The target was a cation transporter from Kushneria, and the sequence used may represent a single domain of it. The site lay mainly on a helix and the loop leading into it, with a contribution from a helical stretch near the N-terminus. The binder was a nanobody (VHH).

Target sequence: MKLNELTEKAHAHQIDEIVIESTEGDIFTLKVTSGGNTDTLLNEDGTILTPKSLNAAKTLLRDIGGMEGVPLYFKHSVTHDEMMGSNAESADDRMSITLEGQDR

Starting design: QVQLVESGGGLVQAGGSLRLSCAASGFTSSTYNMAWFRRAPGKEREFVAAIIHVIDRTFYTDSVKGRFTISRDHAKNTVSLQMNSLRPEDTAVYYCAASRGYFDRDSGEGVDYWGQGTRVTVSA

Computed backbone of the complex, before any changes:
């Protein structure tokens, strides 16, 4: 999903949820679910959009607008070998977050 | 090697105007998010203005809205801050900032490059 499409769907209230994923603690991506389909948020050139931090990802979503009532989550993603003792790939490991303030 | 060099600071009376310039080298500024931050004496660095290229939008802190204008000149690889109706509380060192990705405007977290700063003094 490109950023322009996210913007249009957000303003049309068509976003089901957004998950902000962190890989290795310094690579952030956004997974956007709309119409039952989950896509990675892309720049307009088709490359993956990678905010520099969780707060930067939230700033992007505030800048777009239309996020009222959209469920937002944060999730760490690690390799399977590192996760044998904990299941961070589970939906139950997602932290609910808000755009108000900086990660209360 | 990447460099950001600010210029245009100085002493000005309240109500006056200054235009700050940030010359970028070692990268194409049009592919970066560009910003101005400032640090007043005895205070922490704060956000002033930004151009966020991925959404083609500009943002300003509330205290400068309607007075300051951020702009970009692609041919000169520069970013400017036009500062009008200056007030004594605008006195600060102004820093140019560049980030390839989205950054946190409140803290500057995620900024890749900072300039050395240019001093602006607004006298009553």
């Amino acid at each position: 999903m490109k950023l322009n499409e996210l913007t249009e769907k957000a303003h049309a209230h068509q976003i089901d949820e957004i998950v902000i994923e962190s890989t290795e603690g310094d690579i952030f991506t956004l997974k956007v679910t709309s119409g039952g389909n989950t896509d990675t948020l892309l720049n307009e050139d088709g490359t993956i959009l990678t905010p520099k931090s969780l707060n930067a990802a939230k700033t992007l979503l505030r800048d777009i607008g239309g996020m009222e009532g959209v469920p937002l989550y944060f999730k760490h993603s690690v390799t399977h070998d590192e996760m044998m003792g904990s299941n961070a790939e589970s939906a139950d490991d997602r932290m609910s977050i808000t755009l108000e303030g900086q990660d209360r | 090697q990447v460099q950001l060099v600010e210029s245009g600071g100085g002493l000005v009376q309240a109500g006056g105007s200054l235009r700050l310039s940030c010359a970028a080298s070692g990268f194409t500024s049009s592919t970066y998010n560009m910003a101005w931050f400032r640090r007043a004496p005895g205070k922490e660095r704060e956000f002033v203005a930004a151009i966020i290229h991925v959404i083609d939008r500009t943002f300003y802190t509330d205290s400068v809205k309607g007075r300051f204008t951020i702009s970009r000149d692609h041919a000169k690889n520069t970013v400017s801050l036009q500062m009008n109706s200056l007030r004594p509380e605008d006195t600060a060192v102004y820093y140019c900032a560049a980030s390839r990705g989205y950054f946190d405007r409140d803290s500057g977290e995620g900024v890749d490059y900072w300039g050395q700063g240019t001093r602006v003094t607004v006298s009553a």

Residues are numbered sequentially along each chain, not by an antibody scheme. On the target, the loop comprised Pro51, Lys52 and Ser53, and the helix presented Asn55, Ala56, Thr59, Leu60, Arg62, Asp63 and Ile64, with Leu3 nearby. In the starting binder's CDR2, Val54 rested against target Leu3, while Ile55, Arg57 and Phe59 gathered around target Asp63. In CDR3, Tyr102 lay against the helix, and Arg105 and Asp112 formed salt bridges with target Asp63 and Lys52, respectively.

Each step was made on the best design so far, called the working design, and compared with it. All structures and outcomes came from computational prediction, and none was measured in an experiment.

## Step 1: F59G and D104G

The substitutions F59G and D104G together scored below the starting design. Binder Phe59 had leaned on target Asp63, while Asp104 in CDR3 had only grazed target Asn55, Ala56 and Thr59. With both side chains gone, the binder could not be placed reliably. Lost packing or added flexibility might have been responsible.

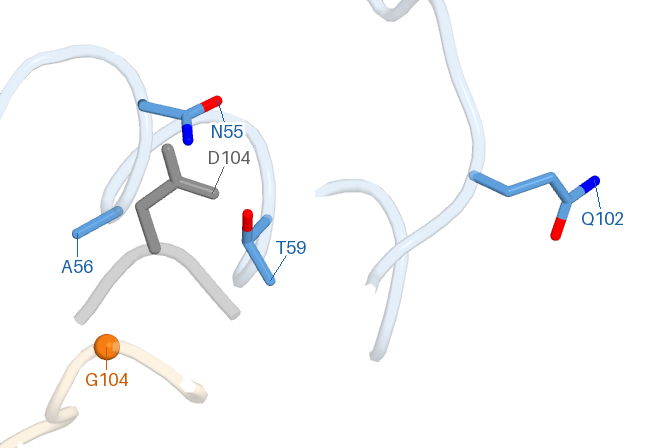
D104G is shown near target Asn55, Ala56 and Thr59, with the old side chain in gray, the new residue in orange and target residues in blue. Here and below, any dashes link polar atoms that lie close in one sampled model; a bond that most other predictions lack is treated as absent in the text.

## Step 2: Y102L and F103S

Combining Y102L with F103S in CDR3 was predicted to be harmful. Binder Tyr102 had covered target Thr59, Leu60 and Asp63 and hydrogen-bonded to Asp63, whereas Phe103 had lightly brushed target Ala56 and Thr59. No dependable binding arrangement emerged for the variant. Leucine lacks tyrosine's ring and hydroxyl, a plausible cause, although losing the neighbouring ring could also have mattered.

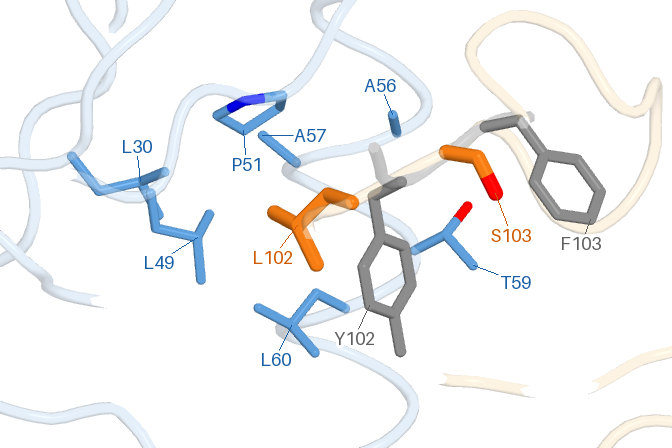
Y102L and F103S are shown with target Pro51, Ala56, Thr59 and Leu60.

## Step 3: V54S and D56G

The CDR2 pair V54S and D56G was predicted to be harmless, scoring about level with the working design, and was not kept. Binder Val54 had packed against target Leu3, while Ser54 made only glancing contact with target Leu3, Asn4 and Glu44. Position 56 had no consistent partner before or after. This edge of the interface therefore appeared tolerant.

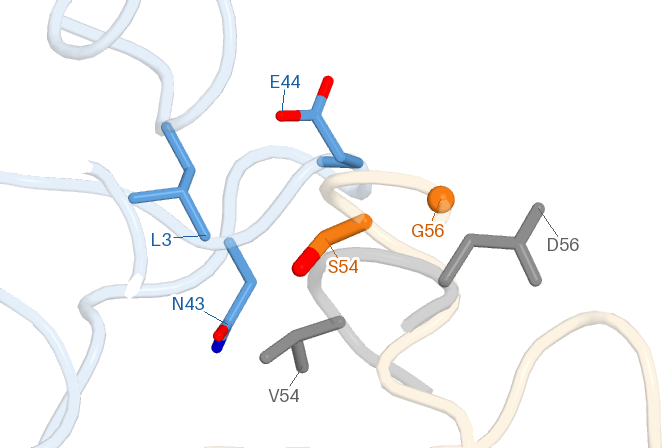
V54S and D56G are shown with target Leu3, Asn43 and Glu44.

## Step 4: R57E and Y102F

The variant carrying R57E and Y102F was expected to be a weaker binder. Binder Arg57 had hydrogen-bonded to the backbone of target Asp63, a residue that Tyr102 also bonded to. The variant's placement was uncertain. Neither new side chain could donate such a bond, and glutamate might have been repelled by the aspartate, but the two effects were not separated.

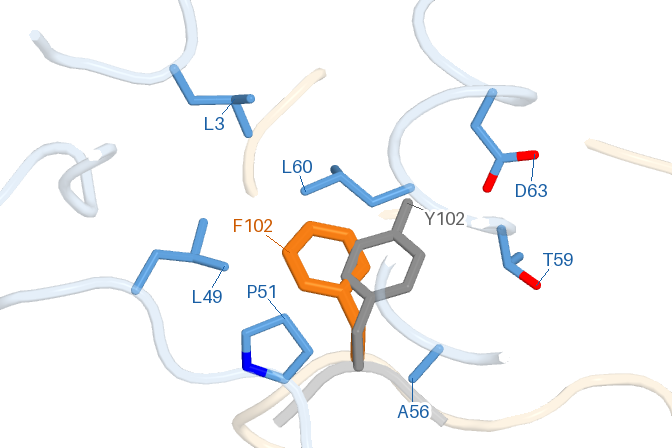
Y102F is shown among target Pro51, Ala56, Thr59, Leu60 and Asp63.

## Step 5: F59N and G110D

F59N with G110D was computed to be unfavorable. Binder Phe59 had rested on target Asp63, and Gly110 in CDR3 had sat just within reach of target Lys52. An aspartate near that lysine might seem attractive, yet the prediction settled on no clear complex. Either the missing ring or crowding at the former glycine could have accounted for this.

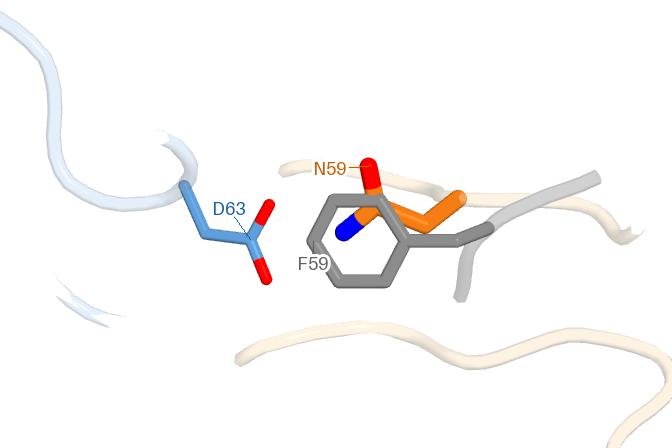
F59N is shown beside target Asp63.

## Step 6: F59K and D104N

With F59K and D104N, the binder scored below the working design. Lysine replaced the ring lying against target Asp63, and asparagine removed a charge near target Asn55, Ala56 and Thr59. The lysine could in principle have paired with Asp63, but no trustworthy interface was modelled. The results so far suggested a preference for phenylalanine at binder position 59, though it had never been changed alone.

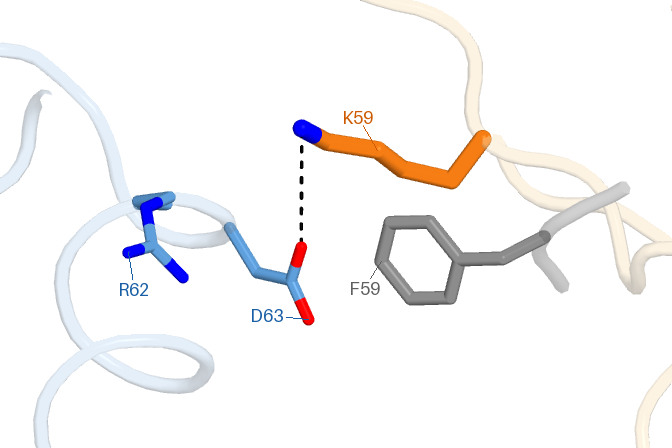
F59K is shown with target Arg62 and Asp63.

## Step 7: Y102R

The single substitution Y102R was predicted to be harmful. Binder Tyr102 had combined packing on target Thr59 and Leu60 with a hydrogen bond to target Asp63, and arginine left the binder's position unresolved. A flexible, charged chain was apparently a poor replacement for a flat ring on this partly nonpolar surface, even with an acid nearby.

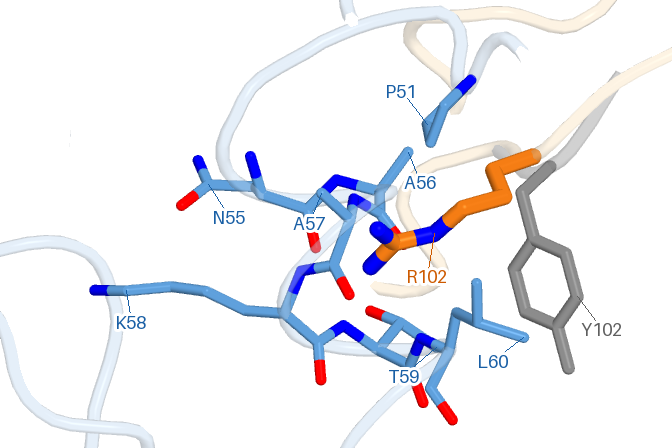
Y102R, laid onto the earlier design's pose, is shown with target Pro51, Asn55, Ala56, Thr59 and Leu60.

## Step 8: N33D and R100E

N33D in CDR1 and R100E in CDR3 together scored far above the working design, and both were carried forward. Neither original residue had made persistent contact with the target. Asp33 still made none, Glu100 only skimmed target Lys52, and binder Tyr102 lost its packing against target Asp63 while keeping the hydrogen bond.

These contacts did little to explain so large a gain. Both substitutions made the binder more negative, which may have suited the approach to Lys52 or altered how CDR3 sat. Neither could be credited individually.

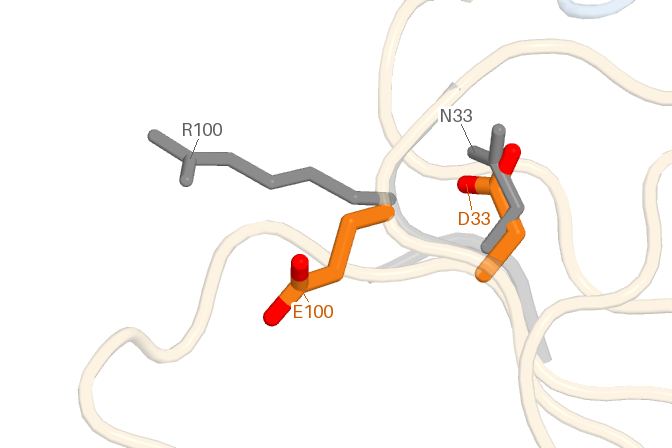
R100E and N33D are shown, with no target residue near enough to be drawn.

## Step 9: R105K

R105K was computed to be strongly unfavorable relative to the new working design. Binder Arg105 had formed a salt bridge with target Asp63, and with lysine no convincing complex was found. Since the charge was preserved, the interaction probably depended on arginine's longer reach or on its flat guanidinium group, which pairs well with a carboxylate.

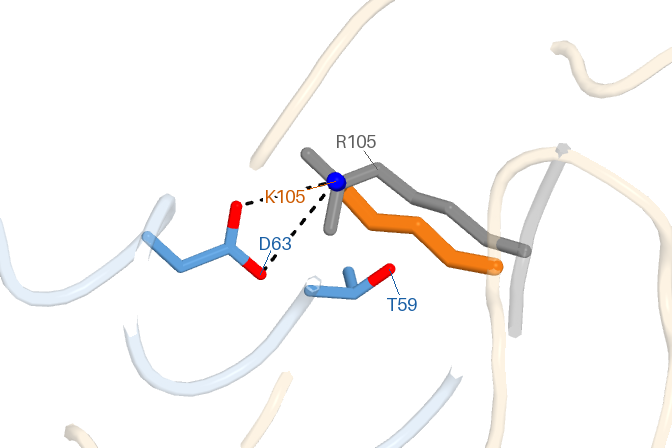
R105K is shown with target Thr59 and Asp63.

## Step 10: R57H and F59H

Introducing R57H and F59H gave a design expected to be a much weaker binder. These CDR2 residues had supplied a hydrogen bond to the backbone of target Asp63 and packing against it, respectively. The histidines' contacts could not be established. Histidine is shorter than arginine and more polar than phenylalanine, so either role might have suffered.

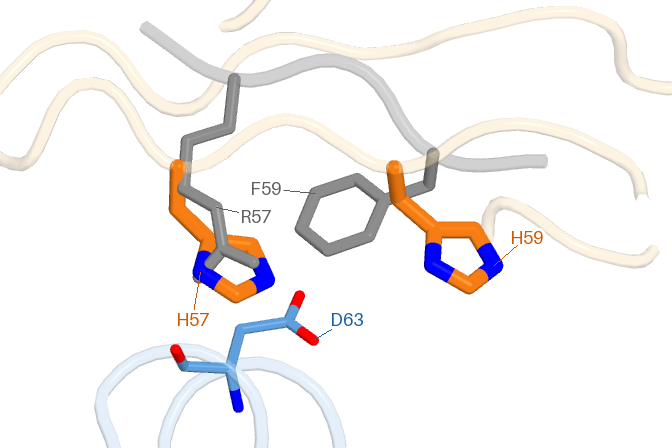
R57H and F59H are shown next to target Asp63.

## Step 11: S99W

S99W in CDR3 scored far below the working design. Binder Ser99 had made only marginal contact with target Lys52, and the tryptophan variant had no well-defined position on the target. The bulky indole probably crowded the lysine or disturbed the binder's own loop, suggesting that a light contact need not mean spare room.

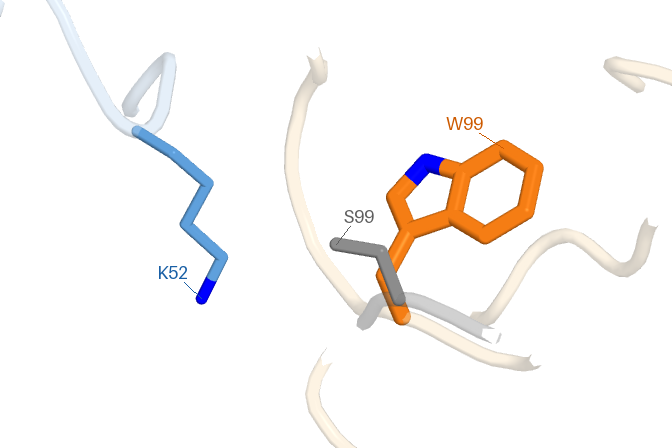
S99W is shown beside target Lys52.

## Step 12: G110Y

G110Y was predicted to be very harmful. Binder Gly110 had lain at the fringe of target Lys52, and tyrosine left the mode of binding in doubt. Together with the paired aspartate substitution in step 5, this suggested that the position needed glycine's small size or its unusual backbone freedom.

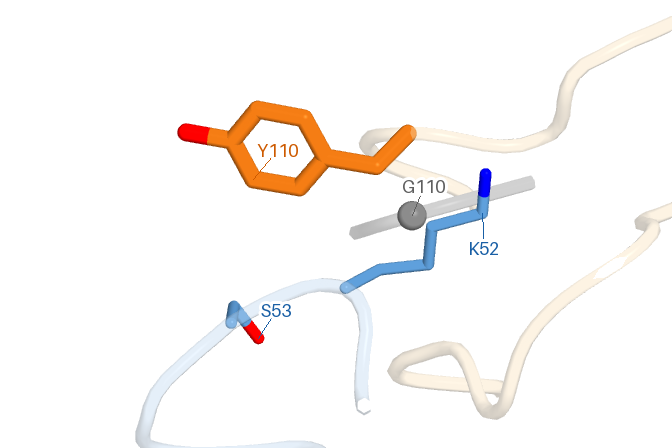
G110Y is shown with target Lys52 and Ser53.

## Step 13: D104G

Made alone, D104G was computed to be highly unfavorable. In the working design, binder Asp104 now packed against target Asn55. The variant could still be placed, but glycine retained only faint contact with target Asn55, Ala56 and Thr59. The aspartate thus mattered in this background, perhaps by engaging Asn55 or by restraining the loop.

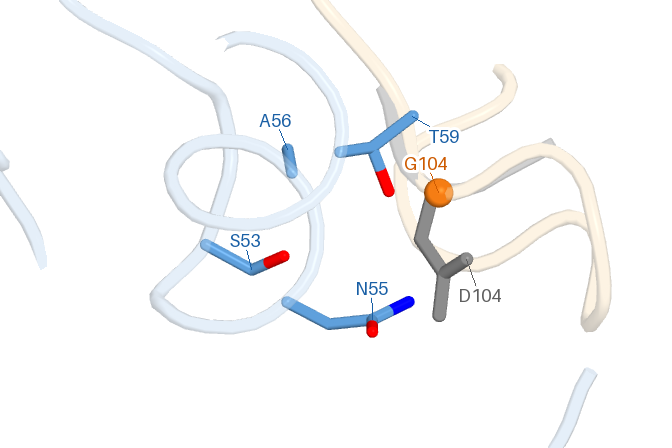
D104G is shown with target Ser53, Asn55, Ala56 and Thr59.

## Step 14: Y102A

The Y102A variant was expected to be a far weaker binder. Binder Tyr102 by now lay against target Pro51, Thr59 and Leu60, hydrogen-bonded to target Asp63, and shared a main-chain hydrogen bond with target Lys52. Alanine yielded no reliable complex, presumably because a methyl group could not span the target's loop and helix.

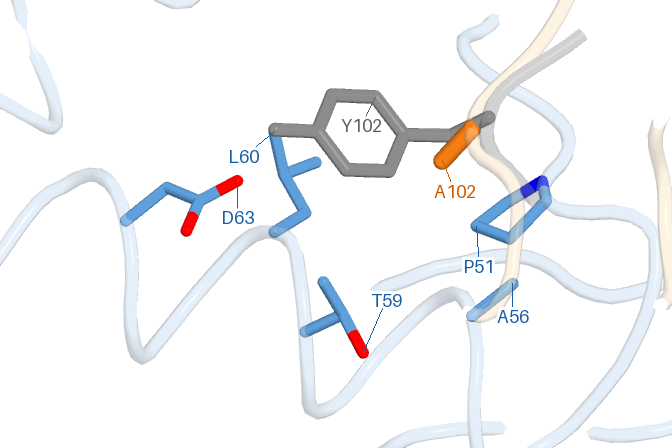
Y102A is shown among target Pro51, Ala56, Thr59, Leu60 and Asp63.

## Step 15: Y102E and R105Q

Y102E combined with R105Q scored far below the working design. The pair removed the binder's ring from the target helix and its salt bridge to target Asp63, and the resulting interface was indeterminate. Glutamate may also have repelled that aspartate. The loss agreed with the earlier single substitutions at both positions.

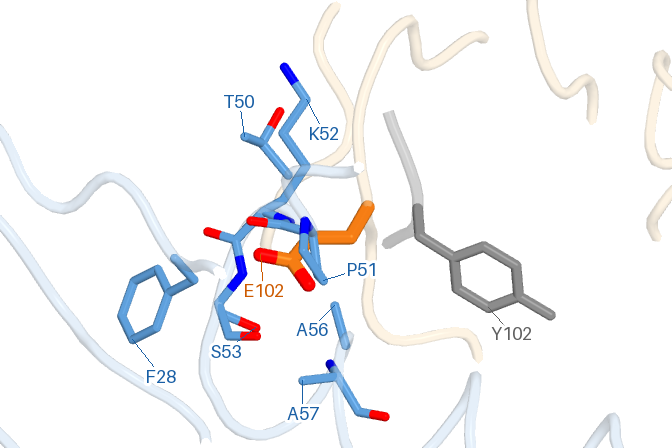
Y102E, laid onto the earlier design's pose, is shown with target Pro51, Lys52, Ser53 and Ala56.

## Step 16: F103Y

F103Y was predicted to be helpful and was kept. Like phenylalanine, binder Tyr103 made only slight contact with target Lys52, Ala56 and Thr59, and the changes appeared elsewhere. Binder Ser99 gained a hydrogen bond to target Lys52, Asp104 gained one to target Asn55, and Tyr102 regained its packing against target Asp63. Binder Glu109 lost its hydrogen bond and packing with target Ser53. The added hydroxyl therefore seemed to act indirectly, perhaps by adjusting how CDR3 was seated.

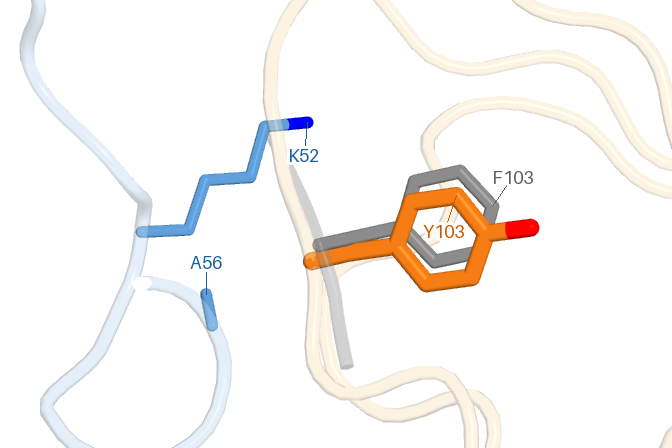
F103Y is shown with target Lys52 and Ala56.

## The final design and the target's preferences

The best design overall carried N33D, R100E and F103Y. It scored far above the starting design, and its interface was predicted with confidence.

Final design: QVQLVESGGGLVQAGGSLRLSCAASGFTSSTYDMAWFRRAPGKEREFVAAIIHVIDRTFYTDSVKGRFTISRDHAKNTVSLQMNSLRPEDTAVYYCAASEGYYDRDSGEGVDYWGQGTRVTVSA

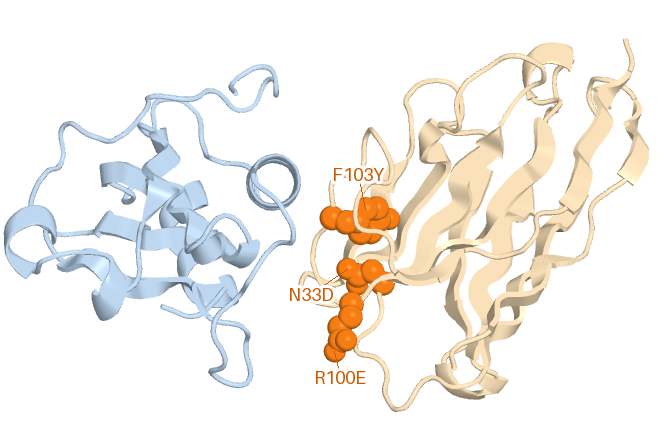
The final complex is shown with the target in pale blue, the binder in pale orange and the side chains that differ from the start as orange spheres.

The predictions favored a binder that engaged both Asp63 and Lys52 of the target. Along the target helix, the clearest requirements were a tyrosine at binder position 102, offering broad packing and a hydrogen bond to Asp63, and an arginine at 105 for the salt bridge. Binder Asp104 suited target Asn55, and tyrosine was preferred to phenylalanine at 103. Binder Arg57 and Phe59 appeared worth keeping beside Asp63, although that evidence came only from paired substitutions.

Around target Lys52, the predictions favored small or acidic binder residues. Ser99 hydrogen-bonded to it, Asp112 formed a salt bridge, and Glu100 and Gly110 made backbone hydrogen bonds. The acidic pair Asp33 and Glu100 was strongly favored, for reasons the contacts left unclear, while binder positions 54 and 56 tolerated the smaller residues tried. The predictions argued against bulky side chains at 99 or 110, glycine at 104, and any of the tested replacements for Tyr102 or Arg105, even a lysine that preserved the arginine's charge.